Scientist: The target is an acyl-CoA thioesterase from Planctomycetota: MAYSNTYAIRFNDVDHARILYYPTFLHYFHCCFEDFFEHAVGFHYKRVLTEHRVGFPVVHLDVDFKSPLRFGDHVQFTLNVERIGTKSVTFHYVGKRVETEVQCVEASITTAVMNMDTYQAIELPSQYREWFTKHLAK

The starting minibinder is: GERVVELNARELARAEPERGDDDDDALSLRAVLGEQGFRLSLTFSPGASPSRVRRIVERLWPVVARALRSQ

Computed backbone of the complex, before any changes:
């Protein structure tokens, strides 16, 4: 099951000589990731970090920038879980310009699973495996 | 056709001088500028925070863009 949220492209998100400043997409991907925990999983990302002490640092990122976004556009990001590994999880993102429904960006972001006290890789805890399995892409 | 830039850890270190001994490091970057868009692949070890990933892309983008244009 996919999770979606919509963001407006702001004036300070764009390069005057060019389109959307590409690093800004990374910000939206992370916002979508945090919102997925709060709204789809029902367990806020703050609690993941502060109570469970589990982190999801990025180990690999593939992004395909397909169509430009400009000031005033709205982009809808859709998040799915692409793959669940023993010590890693891959999340898949698609961004579509709301105004035209054109896919503007697609990304696969692989995270490790980390103990936030030791900063060592750990196995994905079973509760997280159950949560993410409900959102596997088909 | 396509223009491709690949940077390994040594090349990334020279292009991105801000490295902490305990900080995450980018191990490789591959950028492809094609007719249908632009693709970017990055690998980190250990893993990087979202803000660190963004900062690395921000600092390396001018270098990558210049390399793509020179091909």
């Amino acid at each position: 099951m996919a999770y979606s949220n919509t963001y407006a492209i702001r004036f300070n998100d764009v390069d005057h000589a060019r389109i959307l400043y590409y690093p800004t997409f990374l910000h939206y991907f992370h916002c979508c990731f945090e919102d997925f925990f709060e709204h789809a999983v029902g367990f806020h990302y703050k609690r993941v970090l502060t109570e469970h002490r589990v982190g999801f640092p990025v180990v690999h990122l593939d992004v395909d920038f397909k169509s430009p976004l400009r000031f005033g556009d709205h982009v809808q990001f859709t998040l799915n879980v692409e793959r669940i590994g023993t010590k890693s999880v891959t999340f898949h993102y698609v961004g579509k310009r709301v105004e035209t429904e054109v896919q503007c960006v697609e990304a696969s972001i692989t995270t490790a699973v980390m103990n936030m006290d030791t900063y060592q890789a750990i196995e994905l805890p079973s509760q997280y495996r159950e949560w993410f399995t409900k959102h596997l892409a088909k | 056709g396509e223009r491709v830039v690949e940077l390994n850890a040594r090349e990334l270190a020279r292009a991105e001088p801000e490295r902490g001994d305990d900080d995450d490091d980018a191990l490789s970057l591959r950028a492809v500028l094609g007719e249908q868009g632009f693709r970017l692949s990055l690998t980190f070890s250990p893993g990087a925070s979202p803000s660190r990933v963004r900062r690395i892309v921000e600092r390396l983008w001018p270098v990558v863009a210049r390399a793509l244009r020179s091909q």

Colleague: Every structure and binding effect we discuss is a computed prediction, not a measurement.

Scientist: What does G47A+R54Q do? Binder loop residue Gly47 grazes target Pro57, Val58 and Val59, while helical Arg54 brushes target Pro23, Thr24, Leu26 and His27.

Colleague: It is predicted to be neutral, so the starting design remains the template, the design we build on. Gln54 settles against target Leu26 and His27, but binder Ala48 loses its backbone hydrogen bond to target Val58. Gains and losses may cancel.

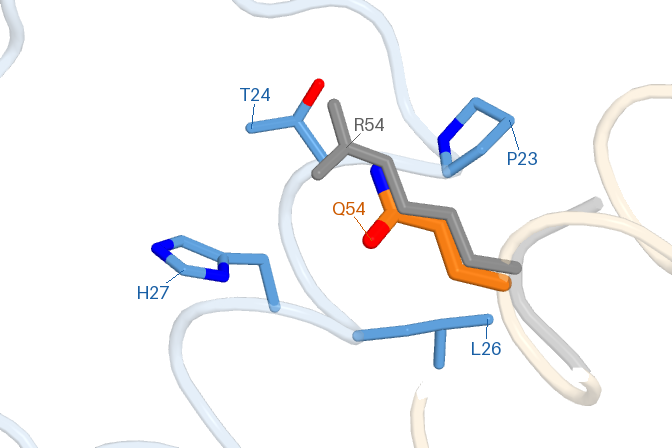
R54Q beside target Pro23, Thr24, Leu26 and His27, with the old side chain gray, the new one orange and target residues blue. In every panel, a dashed line is a polar contact in that particular model; the description keeps to bonds found in a majority of the models.

Scientist: And L42Y+V57L? In the binder's third strand, Leu42 hydrogen-bonds through its backbone to target His60 and Leu61. In its second helix, Val57 rests on target Pro23 and Leu26.

Colleague: This mutant is expected to be a weaker binder and is dropped. Those contacts survive, and Tyr42 adds packing against target Leu61, so they don't explain the loss. Either larger side chain might cause crowding.

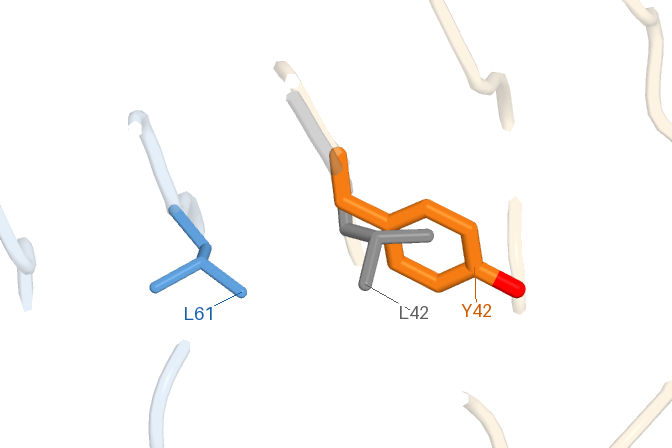
L42Y beside target Leu61.

Scientist: What about P46G+W61L? Binder loop residue Pro46 has no lasting target contact, and helical Trp61 lies against target Tyr22.

Colleague: The pair is predicted to be beneficial, and both changes enter the template. Binder Leu61 meets target Pro23, while Gly46 skims target Met114. Leucine may fit that nonpolar surface better, or glycine may relax the loop; their effects can't be separated.

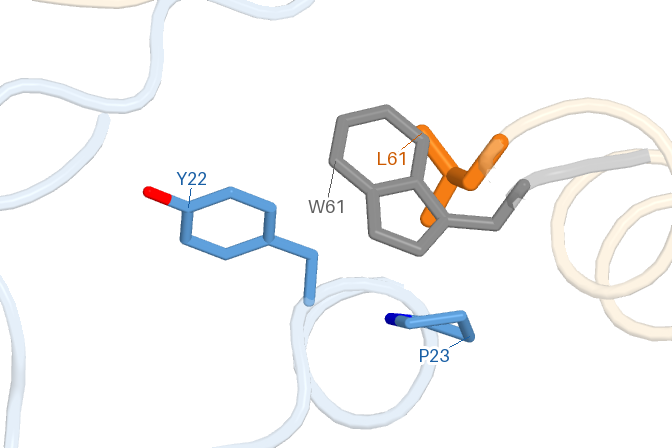
W61L with target Tyr22 and Pro23.

Scientist: How does F38I+L40N fare? On the binder strand, Phe38 contacts target Tyr22 and Phe65 and pairs with the latter's backbone. Binder Leu40 pairs likewise with target Val63.

Colleague: It is predicted to be strongly deleterious and is discarded. Neither new residue can be placed reliably. Removing an aromatic ring while introducing a polar residue that favors strands less could undermine both packing and pairing.

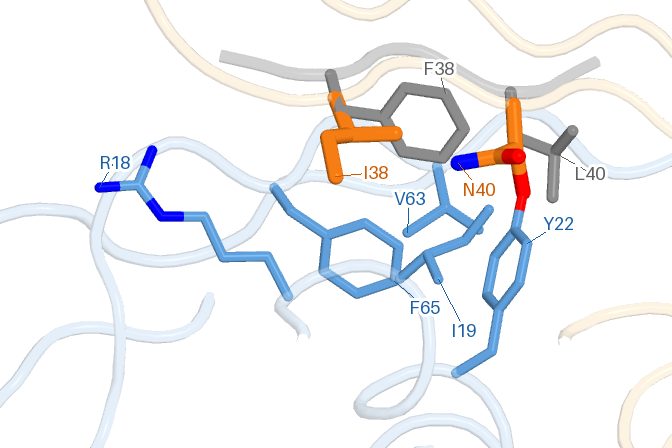
F38I+L40N with target Arg18, Ile19, Tyr22, Val63 and Phe65.

Scientist: Consider L42V+P50S. Binder Leu42 has its backbone bonds to target His60 and Leu61, and Pro50, early in the binder's second helix, touches target His30.

Colleague: Predicted affinity is about the same, so the template stays. Val42 preserves the backbone bonds, and Ser50 keeps the target His30 contact while adding a hydrogen bond. Valine, being nonpolar and suited to strands, seems an adequate substitute.

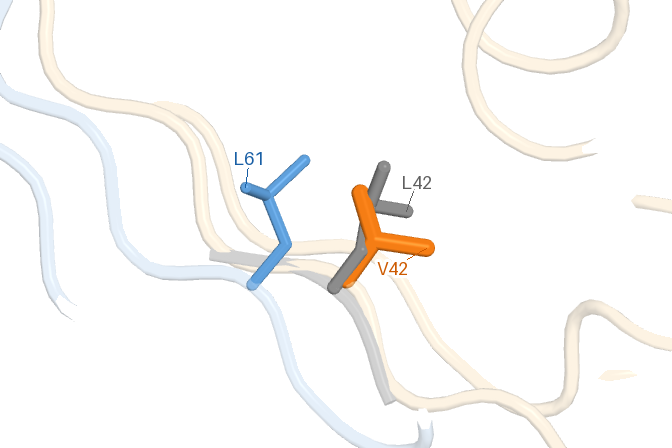
L42V next to target Leu61.

Scientist: And S41V+F44L, both on that strand? Binder Ser41 hydrogen-bonds to target Asp62. Binder Phe44 covers target Val58 and Val59, pairing with the latter's backbone.

Colleague: This mutant outperforms in silico and becomes the template. Val41 leans on target Asp62, which gains a salt bridge to binder Arg39. Leu44 keeps the packing and pairing with target Val59, though binder Leu42 loses its bond to target His60. Valine may steady the strand, or leucine may fit more easily, but neither is tested alone.

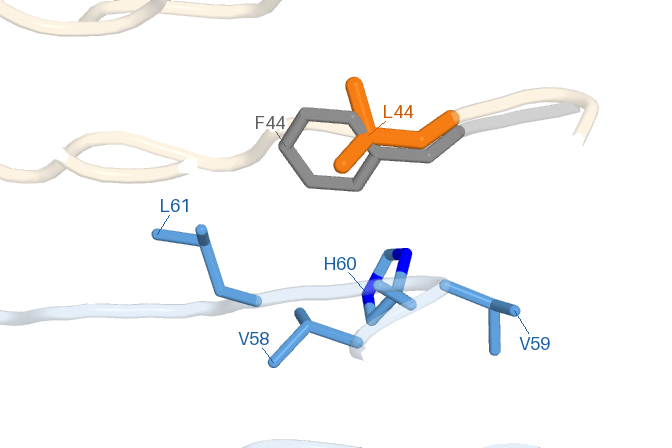
F44L with target Val58, Val59, His60 and Leu61.

Scientist: What happens with G47M? That binder loop glycine only grazes target Pro57, Val58 and Val59.

Colleague: The change is predicted to be neutral and isn't kept. Methionine reaches across target Pro57, Val59, Ala112 and Met114. Perhaps the cost of ordering a flexible side chain offsets the added burial.

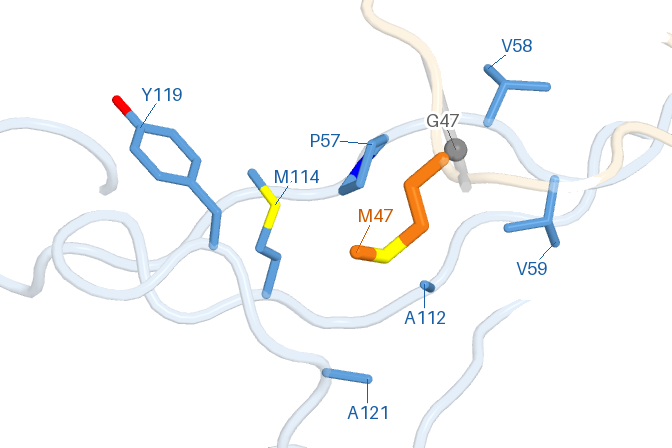
G47M among target residues including Pro57, Val59, Ala112 and Met114.

Scientist: And G37S? Binder Gly37, in the loop just before the strand, lightly contacts target Phe65 and Lys66.

Colleague: No real shift in affinity is expected, and glycine stays. Serine sits more closely against target Lys66, but probably buries too little surface to matter.

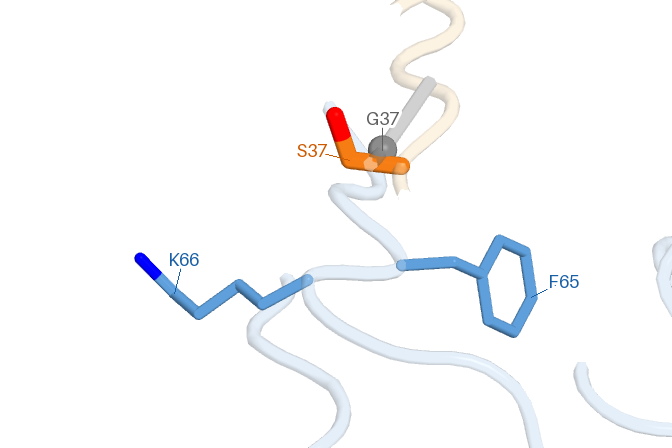
G37S near target Phe65 and Lys66.

Scientist: What about F38Y? In this template, binder Phe38 nestles against target Ile19, Tyr22 and Phe65.

Colleague: It is predicted to destabilize the complex, so we keep phenylalanine. Tyr38 retains the packing and backbone bond with target Phe65, but trades target Ile19 and Tyr22 for Leu20. The added hydroxyl may be poorly accommodated in these largely nonpolar surroundings.

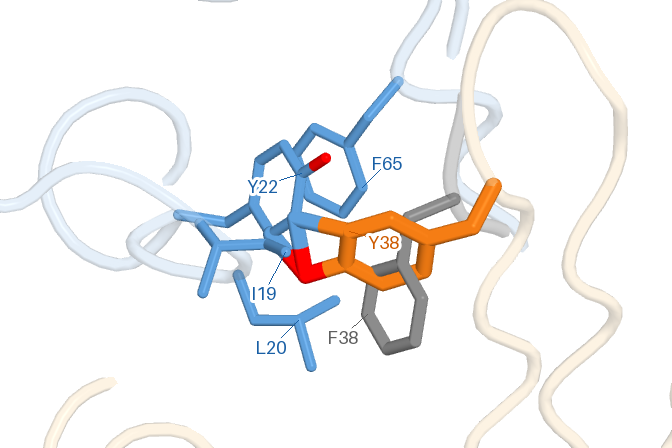
F38Y with target Ile19, Leu20, Tyr22 and Phe65.

Scientist: Take V53A+L61P, in the binder's second helix. Val53 touches target Val58, and binder Leu61 now lies against target Ile19, Leu20 and Pro23.

Colleague: The pair is expected to reduce affinity and is set aside. Ala53 scarcely reaches target Leu26 and Val58, while Pro61 contacts target Tyr22 in place of leucine's partners. Lost nonpolar packing, distortion of the helix by proline, or both could be responsible.

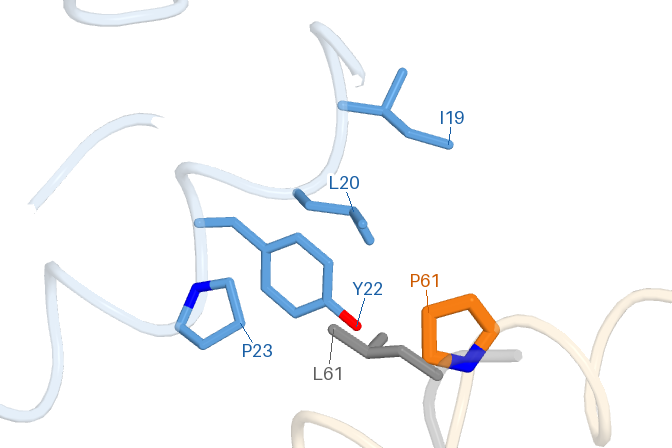
L61P with target Ile19, Leu20, Tyr22 and Pro23.

Scientist: How about R54E? Binder Arg54 has only glancing contact with target Pro23, Thr24, Leu26 and His27.

Colleague: Reversing the charge is predicted to be neutral, leaving the template unchanged. Glu54 rests against target His27 and hydrogen-bonds to its backbone. A partly exposed side chain may gain little by exchanging water for a protein partner.

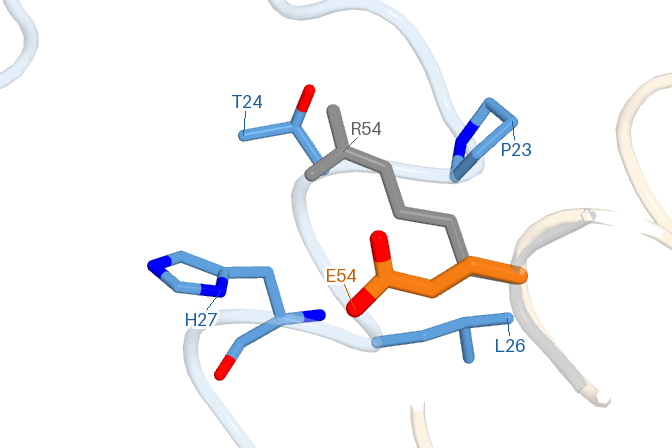
R54E beside target Pro23, Thr24, Leu26 and His27.

Scientist: And G1H? The binder's N-terminal glycine makes no persistent contact with the target.

Colleague: It performs about like the template in silico and isn't adopted. Histidine finds no lasting partner either, presumably because it is too far from the interface.

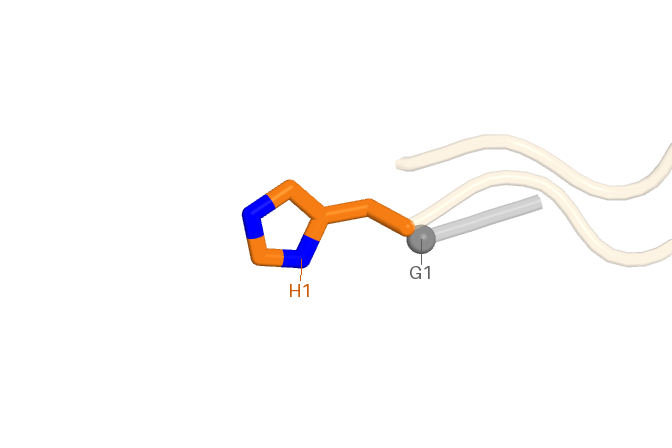
G1H, with no target residue close enough to draw.

Scientist: What does L42A do? Binder Leu42 now both touches target Leu61 and pairs with its backbone.

Colleague: It is expected to reduce affinity sharply, so leucine stays. Ala42 keeps both interactions and regains the backbone bond to target His60, so the contacts don't account for the drop. Since valine was tolerated, I infer that this position needs more nonpolar bulk than alanine offers, possibly to support the binder's own core.

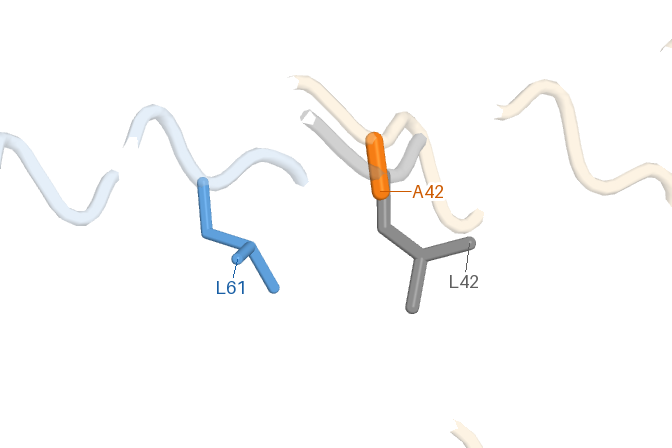
L42A beside target Leu61.

Scientist: And L42E+T43I? Binder Leu42 has those same contacts with target Leu61, and its neighbor Thr43 hydrogen-bonds to target His60.

Colleague: This mutant is predicted to destabilize the complex greatly and is rejected. No dependable bound arrangement emerges. Burying glutamate's charge is a plausible cause, but isoleucine also removes threonine's hydrogen-bonding hydroxyl, so either could contribute.

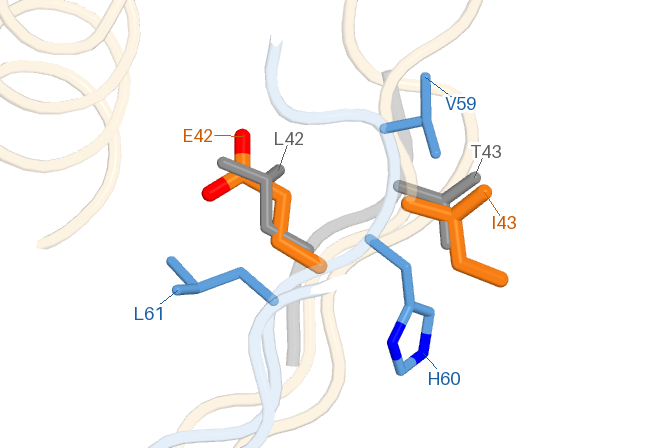
L42E+T43I with target Val59, His60 and Leu61.

Scientist: What about R54Q+P62F? On the binder helix, Arg54 brushes the target around Pro23 and His27, and Pro62 sits against target Leu20.

Colleague: Together they are predicted to be neutral, and neither is retained. Gln54 contacts target Pro23, and Phe62 still meets target Leu20. The larger ring finds no new partner, which may be why little changes.

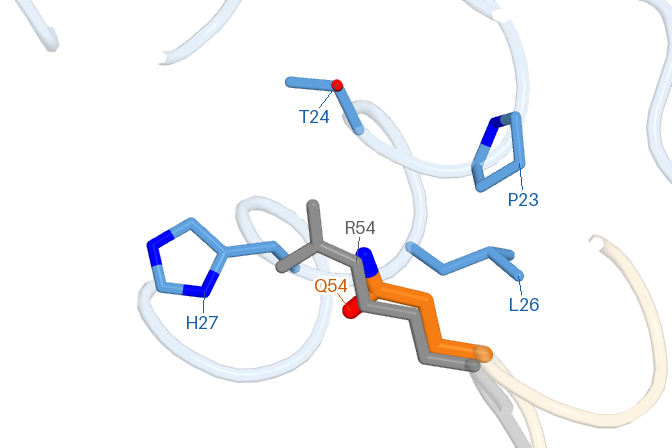
R54Q with target Pro23, Thr24, Leu26 and His27.

Scientist: And P62V alone, replacing the binder proline that contacts target Leu20?

Colleague: Expected affinity is again similar, and the template stands. Valine only skims target Leu20, while binder Leu40 and Val57 gain contacts with target Leu61 and Pro23, respectively. Close packing from binder position 62 appears dispensable.

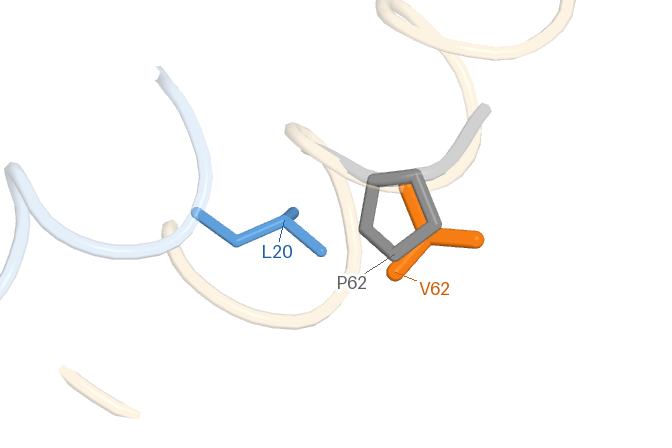
P62V near target Leu20.

Scientist: How does A48Y fare? Binder Ala48, in the loop after the strand, shares a backbone hydrogen bond with target Val58.

Colleague: It is expected to enhance affinity and joins the template. Tyr48 keeps that bond without gaining a contact, so the reason is unclear. It might help hold the loop in its bound shape.

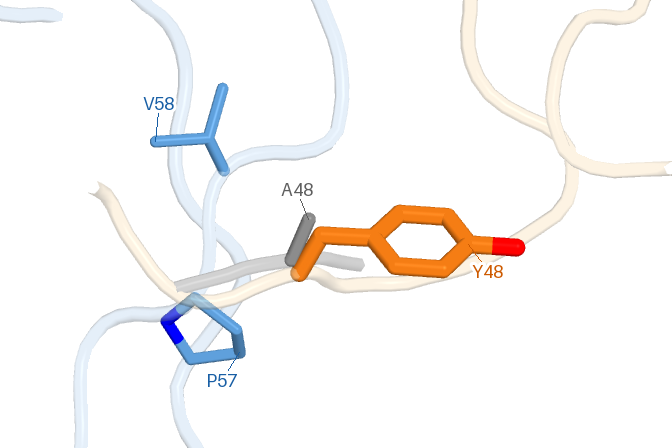
A48Y with target Pro57 and Val58.

Scientist: What does F38Y do on this template? Here binder Phe38 touches target Tyr22 and pairs with the backbone of target Phe65.

Colleague: It underperforms in silico, and phenylalanine stays. Tyr38 preserves both interactions and adds packing against target Leu20 and Phe65. Lost contacts therefore can't explain both tyrosine results, whereas a cost for burying the hydroxyl could.

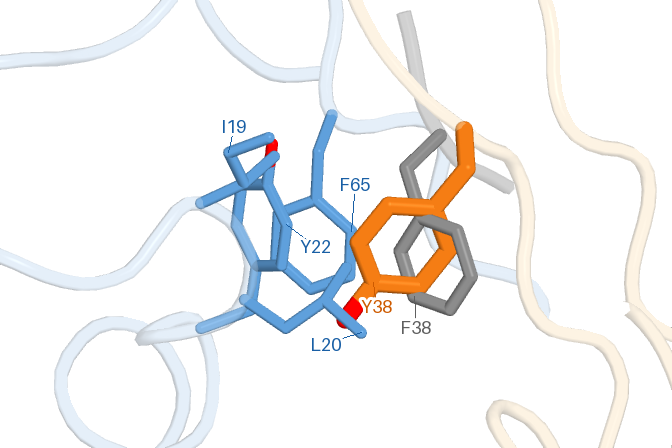
F38Y among target Ile19, Leu20, Tyr22 and Phe65.

Scientist: Which design comes out best overall?

Colleague: The one carrying S41V+F44L+P46G+A48Y+W61L. It is expected to be a much stronger binder than the starting design, and its interface is modelled with confidence: GERVVELNARELARAEPERGDDDDDALSLRAVLGEQGFRLVLTLSGGYSPSRVRRIVERLLPVVARALRSQ

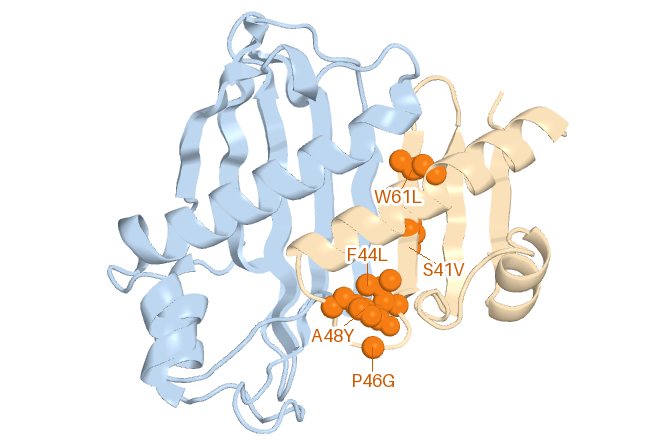
The whole final complex, with the target pale blue, the binder pale orange and side chains that differ from the start as orange spheres.

Scientist: So what does this target want from a binder?

Colleague: The predictions favor a strand whose residues 38, 40, 42 and 44 pair with the backbones of target Phe65, Val63, Leu61 and Val59. Along that binder strand, they favor phenylalanine at 38 and a medium-sized aliphatic residue at 42, with leucine retained at 40. Val41 and Leu44 are favored as a pair. Binder Arg39 and Thr43 supply polar partners for target Asp62 and His60.

In the following binder loop, tyrosine is preferred over alanine at 48, whose backbone bonds to target Val58. Binder Gly46 and Leu61 are favored together. The helix offers mostly nonpolar contacts: Pro50 to target His30, Val53 to target Val58, Val57 to target Leu26, and Leu61 to target Ile19 and Pro23.

The predictions argue against tyrosine at binder position 38 and alanine at 42, and against F38I+L40N, L42E+T43I, L42Y+V57L and V53A+L61P as pairs. That suggests keeping polar groups out of the strand's nonpolar positions and avoiding overfilling or hollowing out its packing with the helix. Extra contacts from binder positions 37, 47 or 54 alone bring no predicted gain.